User: What surface does this antibody Fv cover on its target, an RNA polymerase alpha subunit C-terminal domain-containing protein from a Planctomycetaceae bacterium?

Target: MGVRSLGDLTRTSEQELLTSKNFGETSLIEIRDMLHSKGLDLGQFAHERSEPEPSFDTSNMSPDEQALLDRPIADLNLSVRARKCMVRLGISTIGELARRSQDDLLECKNFGVTSLNEVREKLGQLNLKLRGD

Starting design: VH: DVQLQESGPSLVKPSQTLSLTCSVTGDSITSDDWSWIRKFPGNRLEYMGYVDDDGDTFYNPSLKSRISITRDTSKNQYYLDLNSVTTEDTATYYCANQDLDYWGQGTLVTVSA VL: DIVLTQSPATLSVTPGNSVSLSCRASQSVVKKLHWYQQKSHESPRLLIKYISKLESGIPSRFSGSGSGTDFTLSINSVETEDFGMYFCQQSFGDPLTFGGGTKLEIK

Predicted structure:
């Protein structure tokens, strides 16, 4: 199962975890307790998960490239409307943004083509793109 | 349960400022983004702009030098000011939330010498 | 501005028949295309959001479809209360824009 972050866990349903080999009820309780300590819940954004992620192959990334993905979203200097969408969707790092599709972002109120083009431009300056671009 | 009601003058002279108030009940104006829309004679609708939950604004570029949208959170009201009006600004003015699913009843403003 | 062109301007129909109203966008609005009804002396009423999502309280004879730049509002078996103006509206580009409207009237 391709769960790599707290964000991935919030997009993974309880049933998906339980169908994984070597993943039992004790592990589920531990994960749920950890998420609850951070104010999160397992699968709360499961509807936002899509097919095989065109996510970064982190095995080929240098330490500097991996560190880029962990940098705060504020480093992109997005406009007010784009920043408000990041907060609403719970996107706090550049890596989290790059794992989202245009359709995910367009669900935000007041996020349209102007904000989408801005996000694409800022990610492109870092040799990154939205999921599915 | 959210209700919006426009108020203000029905007649404004050319070159003056058109000022309207939207009173919101059933929710706090800090809980949403709030818009002004107008409908011209002949059924053309024009989106004018919004003020958001933090007080930031967006204005239609066609109106940018003339429009101001403000709010008073203590009165749960938001406002439209449109400067330097002409007869072409004659329209029915609506307040609405930004998702445009709650609308006021509309108020006709005529601009005439 | 994204221009929405509605056709026909007026559509005359006998109650009980079905109709389709067209909305064309000057560029893709992705899925941010919505439909409103406005009767005389009333405010606009949201019917459908995001191409095809029917609003609560709207009769199931209304439906929306389309993709790209071409969108359709369909009314299956028109009833007398359906006569009035219909507008499409896009929320993808700034500013938000409305179509010019289609008047649905009794034949």
């Amino acid at each position: 199962m391709g769960v790599r972050s707290l964000g991935d866990l919030t997009r993974t349903s309880e049933q998906e975890l339980l169908t994984s080999k070597n993943f039992g009820e004790t592990s589920l309780i531990e994960i749920r307790d950890m998420l609850h300590s951070k104010g999160l819940d397992l699968g709360q954004f499961a509807h936002e998960r899509s097919e095989p992620e065109p996510s970064f192959d982190t095995s080929n990334m240098s330490p500097d490239e991996q560190a880029l993905l962990d940098r705060p979203i504020a480093d992109l200097n997005l406009s007010v409307r784009a920043r408000k969408c990041m907060v609403r969707l719970g996107i706090s790092t550049i890596g989290e943004l790059a794992r989202r599709s245009q359709d995910d972002l367009l669900e935000c109120k007041n996020f349209g083509v102007t904000s989408l083009n801005e996000v694409r431009e800022k990610l492109g300056q870092l040799n990154l793109k939205l999921r599915g671009d | 349960d959210v209700q919006l009601q426009e108020s203000g003058p029905s007649l404004v002279k050319p070159s003056q400022t058109l000022s309207l108030t939207c009173s919101v009940t059933g929710d706090s104006i800090t809980s949403d983004d709030w818009s002004w829309i107008r409908k011209f004679p002949g059924n053309r609708l024009e989106y004018m702009g919004y003020v958001d939950d933090d007080g930031d604004t967006f204005y239609n570029p066609s109106l940018k030098s003339r429009i101001s949208i403000t709010r008073d959170t203590s009165k749960n009201q938001y406002y439209l000011d449109l400067n330097s009006v002409t007869t072409e600004d004659t329209a029915t003015y609506y307040c609405a939330n930004q998702d445009l699913d709650y609308w006021g009843q509309g108020t006709l403003v005529t601009v005439s010498a | 501005d994204i221009v929405l062109t509605q056709s026909p301007a007026t559509l005359s129909v006998t109650p009980g028949n079905s109709v389709s109203l067209s909305c064309r966008a000057s560029q893709s609005v992705v899925k941010k295309l919505h439909w409103y009804q406005q009767k005389s002396h009333e405010s606009p009423r949201l019917l459908i959001k995001y191409i095809s999502k029917l609003e609560s309280g709207i009769p199931s004879r209304f439906s929306g479809s389309g993709s790209g730049t071409d969108f359709t509002l369909s009314i299956n078996s028109v009833e007398t209360e359906d006569f009035g103006m219909y507008f499409c509206q896009q929320s993808f580009g700034d500013p938000l824009t409305f179509g010019g409207g289609t008047k649905l009237e009794i034949k």

Model: It covers a largely basic patch of helices and a connecting loop. Binder residues carry H: or L: for the heavy or light chain, target residues have no prefix, and numbering is sequential along each chain.

H:D52, H:D53, H:D54 and H:D56 pair with K84, while H:D32 and H:D33 pair with K109. H:D33, H:Y50 and H:Q98 surround N110. L:D94 pairs with R81, and L:V30, L:K32 and L:F92 cover the hydrophobic L106. All structures and effects of changes here come from prediction, not measurement.

User: Is D to E at position H:52, with F to Y at L:92, predicted to outperform the start?

Model: No, it underperforms by far. The starting H:D52 forms a salt bridge with K84, and L:F92 lies against L106, G112 and V113. The mutant cannot be placed reliably, so its contacts offer no explanation.

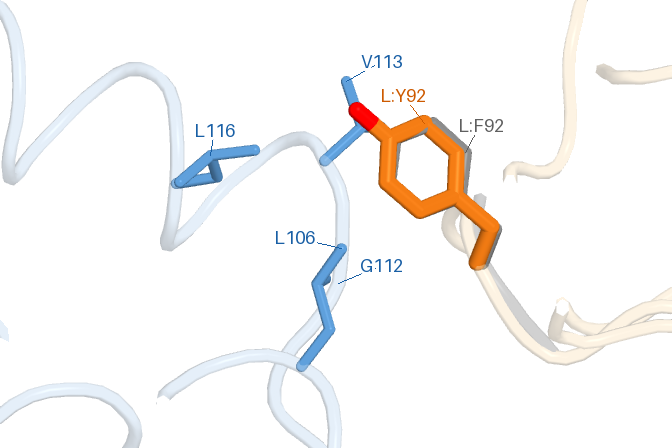
F to Y at L:92 is overlaid on the earlier pose near L106, G112 and V113, with the old side chain gray, the new orange and target residues blue. Throughout, dashed lines are the polar contacts of just the one model drawn; the discussion ignores those that don't recur across predictions.

User: Is F to Y at H:58, with V to M at L:30, an upgrade or a downgrade?

Model: A predicted downgrade. Beforehand, H:F58 has no stable contact and L:V30 rests on L106. The new pose is too uncertain to show which change matters.

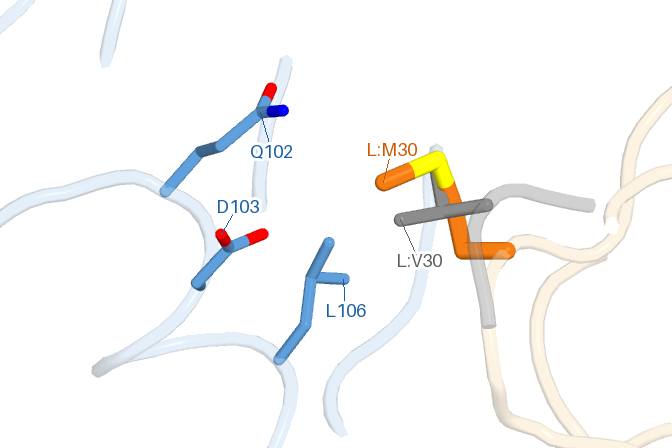
V to M at L:30 appears beside Q102, D103 and L106.

User: Tell me if combining D to E at H:52, D to G at H:99 and F to Y at L:92 compromises binding.

Model: Yes, predicted binding is compromised. H:E52 loses the K84 bridge and only grazes R81, H:G99 gives up a faint touch on K109, and L:Y92 keeps the old contacts. H:D54 also stops packing against K84, and H:Q98 against K109. Only the glycine distinguishes this from the first mutant, so it seems to soften that loss.

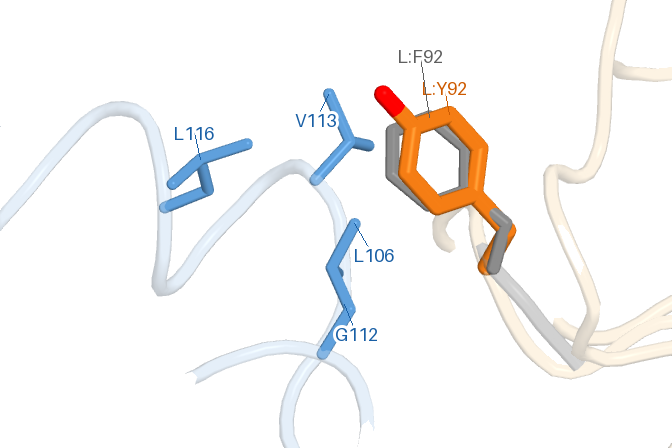
F to Y at L:92 appears beside L106, G112 and V113.

User: Do Q to L at H:98, V to T at L:30 and F to V at L:92 together beat the start?

Model: No, they are predicted to fall far behind, with no dependable pose. Leucine cannot reproduce the side-chain hydrogen bond from H:Q98 to N110, and the light-chain changes may weaken the hydrophobic cover over L106.

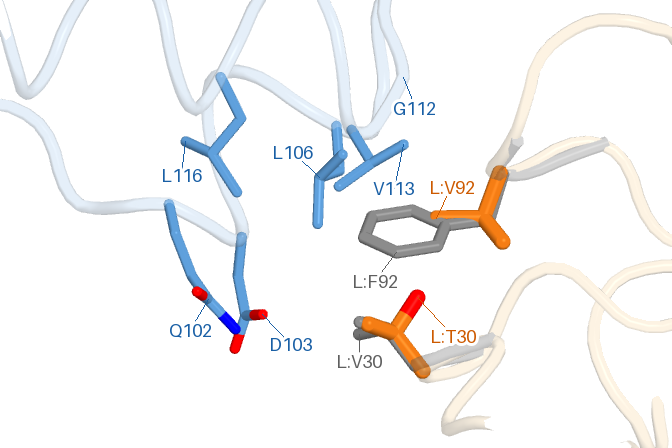
F to V at L:92 and V to T at L:30 are overlaid on the earlier pose near L106 and V113.

User: Upgrade or downgrade: Y to Q at H:50 with Q to N at H:98?

Model: A computed downgrade. H:Q50 trades ring packing on N110 for a hydrogen bond. The shorter H:N98 only brushes K109 and N110, losing its packing and its bond to N110. H:F58 gains contact with R81, apparently too little to compensate.

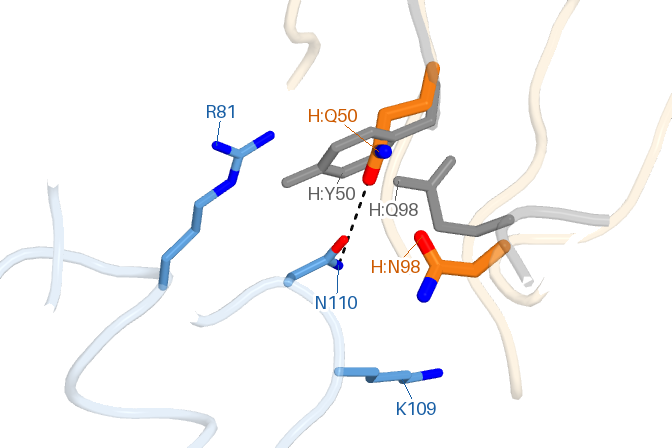
Q to N at H:98 and Y to Q at H:50 appear with R81, K109 and N110.

User: Tell me if binding suffers with D to E at H:53, F to Y at L:92 and L to W at L:96.

Model: It doesn't; predicted binding strengthens greatly, and this becomes the current lead. H:E53 pairs with R88 instead of K84, perhaps because its extra reach frees it from a crowd of acids. L:Y92 keeps the ring packing and the backbone hydrogen bond to V113. L:W96 grazes K109 and N110, where leucine has no lasting contact. H:F58 also settles against R81, and H:D99 pairs with K109. No single change can take the credit.

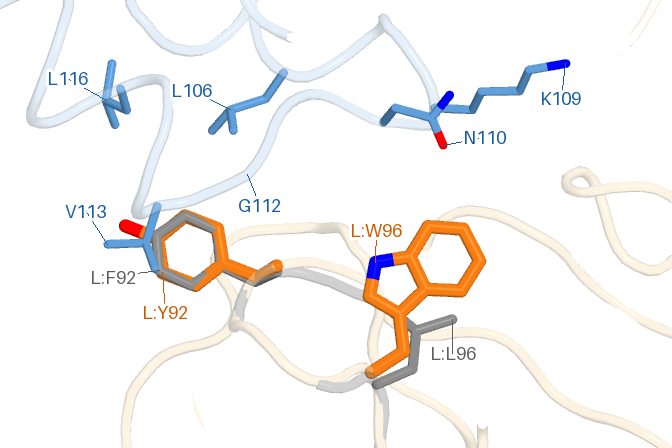
F to Y at L:92 and L to W at L:96 appear with L106, K109, N110 and V113.

User: Does a mutant with Y to G at H:50, D to N at H:54 and D to P at H:99 outperform that lead?

Model: No, it is predicted to do far worse, and its placement is uncertain. It removes the ring against N110 and charges paired with K84 and K109, any of which might contribute.

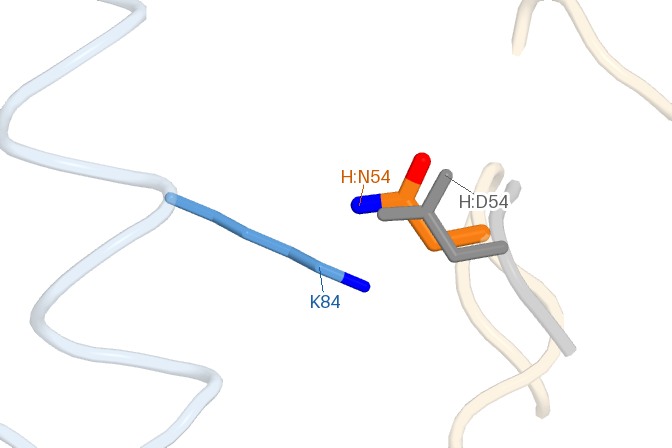
D to N at H:54 is overlaid on the earlier pose beside K84.

User: Is D to P at H:99, with V to M at L:30, an upgrade or a downgrade?

Model: A predicted upgrade, and both changes join the current lead. H:P99 gives up the salt bridge and only skims K109, while H:Q98 swaps packing on K109 for a backbone hydrogen bond. L:M30 covers L106, as valine does. Proline may steady the loop, or methionine may fit better. Each also appears in a losing mutant, so context seems to matter.

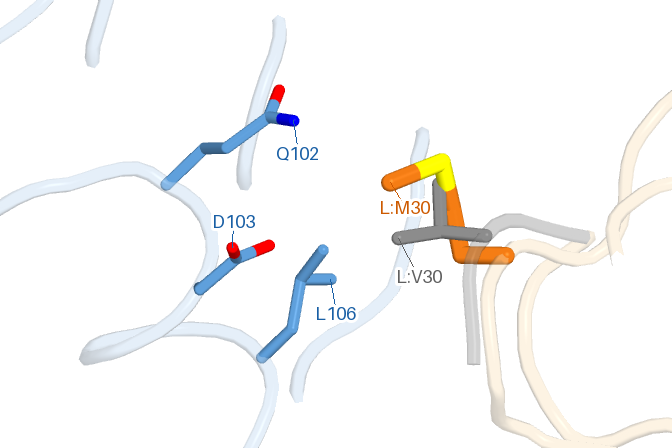
V to M at L:30 is drawn with Q102, D103 and L106.

User: Tell me if D to E at H:52, F to L at H:58 and G to L at L:93 compromise binding.

Model: Yes, modelled binding suffers badly. H:E52 bridges R81 as well as K84, L:L93 turns a faint touch on V113 into packing, H:Y50 bonds to R81, and L:Y50 meets E107. But H:L58 nearly loses R81, and H:D56 leaves V80 and K84. Those losses may outweigh the gains.

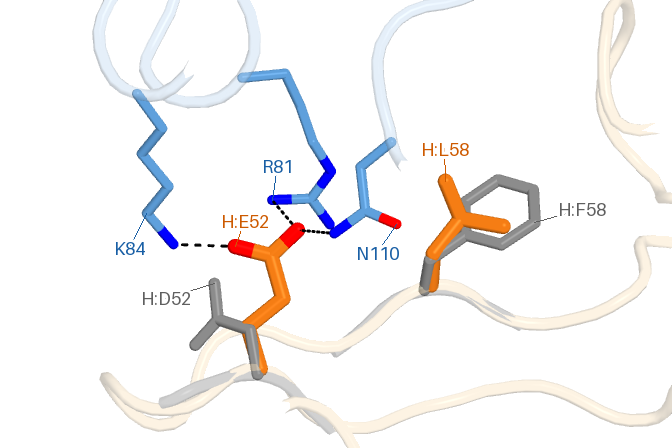
D to E at H:52 and F to L at H:58 appear near R81 and K84, with the old binder overlaid on the new pose.

User: Does D to M at H:52, with D to L at H:56, outperform the current lead?

Model: No, it is expected to underperform. H:M52 lies against V80 and R81, and H:L56 keeps the V80 contact, but both lose their bridges to K84. Hydrophobic contact seems a poor substitute for charge here.

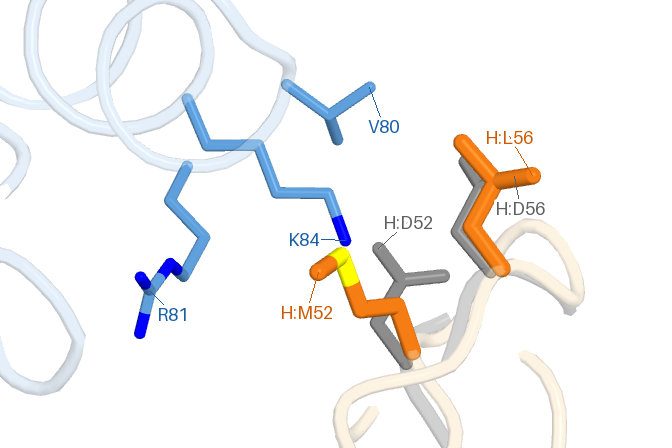
D to M at H:52 and D to L at H:56 appear near V80, R81 and K84, with the old binder overlaid on the new pose.

User: Upgrade or downgrade: D to G at H:52 with D to P at H:56?

Model: A modelled downgrade. H:G52 loses touch with the target, and H:P56 retains only V80. H:D33 picks up K84 and H:P99 packs against K109, but this apparently cannot replace the lost K84 bridges.

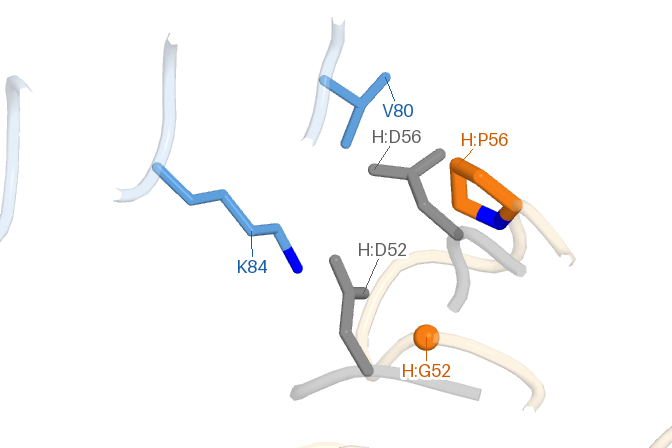
D to P at H:56 and D to G at H:52 appear with V80 and K84.

User: Tell me if D to G at H:32, with F to Y at H:58, compromises binding.

Model: Yes, predicted binding weakens. H:Y58 still rests on R81, whereas H:G32 loses the K109 salt bridge. That loss is the likelier cause, though it is not isolated.

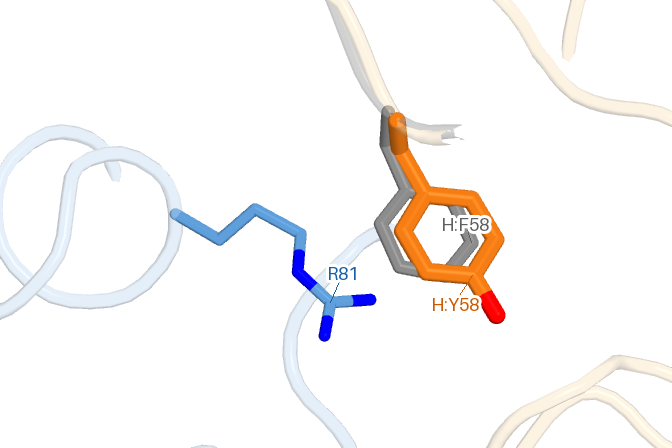
F to Y at H:58 appears beside R81.

User: Does D to M at H:52, with F to Y at H:58, beat the current lead?

Model: No, it is predicted to trail. H:M52 again trades K84 for V80 and R81, H:Y58 comes off R81, and H:D56 loses its K84 bridge. Weaker charge pairing may again be responsible.

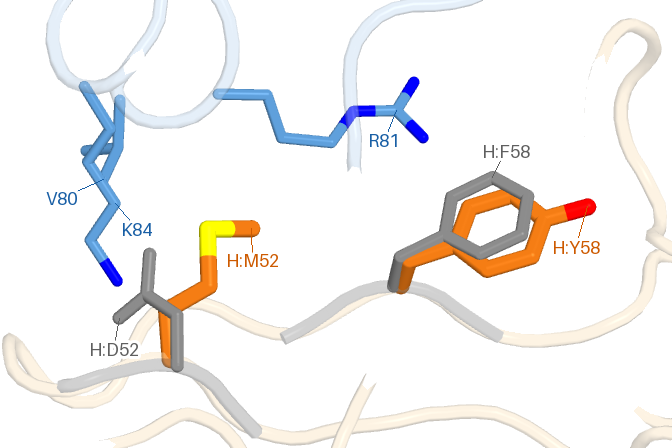
D to M at H:52 and F to Y at H:58 appear near V80, R81 and K84, with the old binder overlaid on the new pose.

User: Is D to E at both H:32 and H:33, with Y to E at L:92, an upgrade or a downgrade?

Model: A large predicted downgrade, without a trustworthy pose. Longer acids may upset the pairing with K109 and the hold of H:D33 on R88 and N110, while L:E92 puts charge where a ring covers L106 and V113.

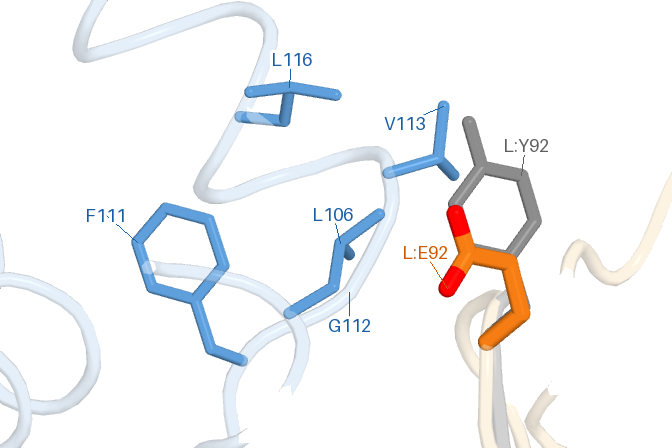
Y to E at L:92 is overlaid on the earlier pose near L106, F111 and V113.

User: Tell me if binding suffers with F to Q at H:58, M to R at L:30 and Y to A at L:92.

Model: Yes, computed binding drops sharply, and no clear pose emerges. Plausibly it misses the rings against R81 and V113, and arginine suits L106 poorly.

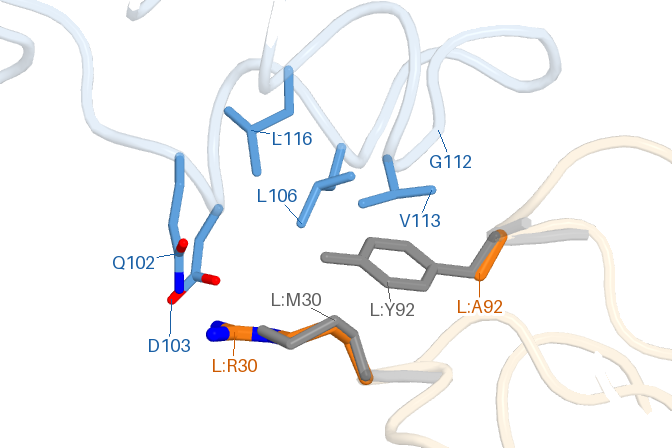
Y to A at L:92 and M to R at L:30 are overlaid on the earlier pose near D103, L106 and V113.

User: Do D to Y at H:33, Y to H at L:92 and W to L at L:96 outperform the current lead?

Model: No, the prediction is far worse, with the pose unresolved. Tyrosine cannot form the bridges from H:D33 to R88 and K109, histidine offers L106 less hydrophobic surface, and the tryptophan near N110 is gone. Their effects cannot be separated.

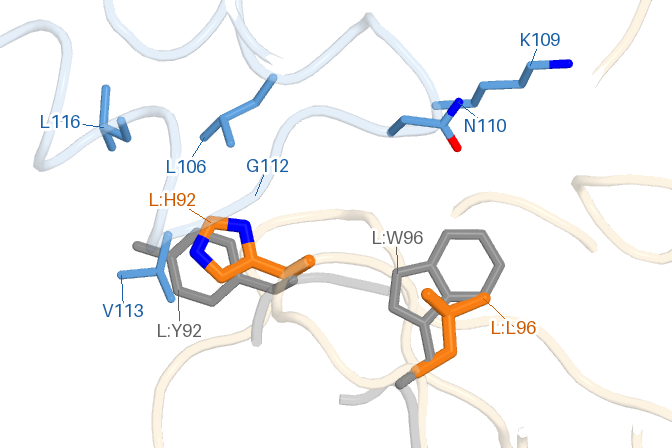
Y to H at L:92 and W to L at L:96 are overlaid on the earlier pose near L106, K109, N110 and V113.

User: Upgrade or downgrade: D to E at H:52 with Y to G at L:92?

Model: A steep predicted downgrade, with no reliable placement. Glycine removes the ring over L106, G112 and V113, and glutamate may disturb the arrangement around K84.

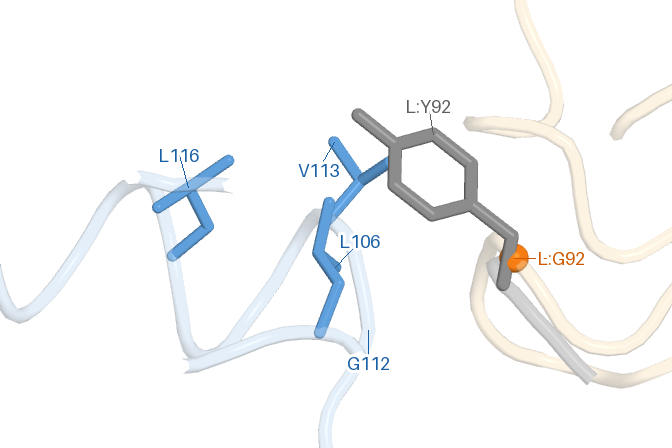
Y to G at L:92 appears with L106, G112 and V113.

User: Which design comes out best overall?

Model: The best is the current lead: VH: DVQLQESGPSLVKPSQTLSLTCSVTGDSITSDDWSWIRKFPGNRLEYMGYVDEDGDTFYNPSLKSRISITRDTSKNQYYLDLNSVTTEDTATYYCANQPLDYWGQGTLVTVSA VL: DIVLTQSPATLSVTPGNSVSLSCRASQSVMKKLHWYQQKSHESPRLLIKYISKLESGIPSRFSGSGSGTDFTLSINSVETEDFGMYFCQQSYGDPWTFGGGTKLEIK

It carries D to E at H:53, D to P at H:99, V to M at L:30, F to Y at L:92 and L to W at L:96. It is predicted to bind far better than the start, with moderate confidence in the interface.

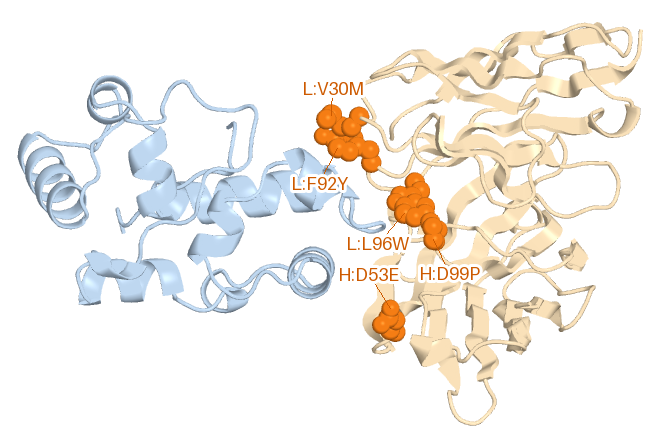
The whole final complex shows the target in pale blue, the binder in pale orange and the changed side chains as orange spheres.

User: What does this target want from a binder?

Model: The predictions favor acids facing its basic residues: H:D32 and H:D33 at K109, H:D33 and H:E53 at R88, and H:D52, H:D54 and H:D56 at K84. They favor H:Y50 and H:Q98 hydrogen bonding to N110, H:F58 against R81, and hydrophobic cover for L106 from L:M30 and an aromatic L:92. H:P99 and L:W96 accompany gains despite little direct contact. L:K32, bonding to the target backbone, and L:D94, pairing with R81, are never varied.

Because the changes come in groups, these preferences are inferences. The predictions argue against removing the acids at H:32, H:33 or around K84, replacing H:D52 even with glutamate, losing the reach or polarity of H:Q98, and putting small or charged side chains at L:92.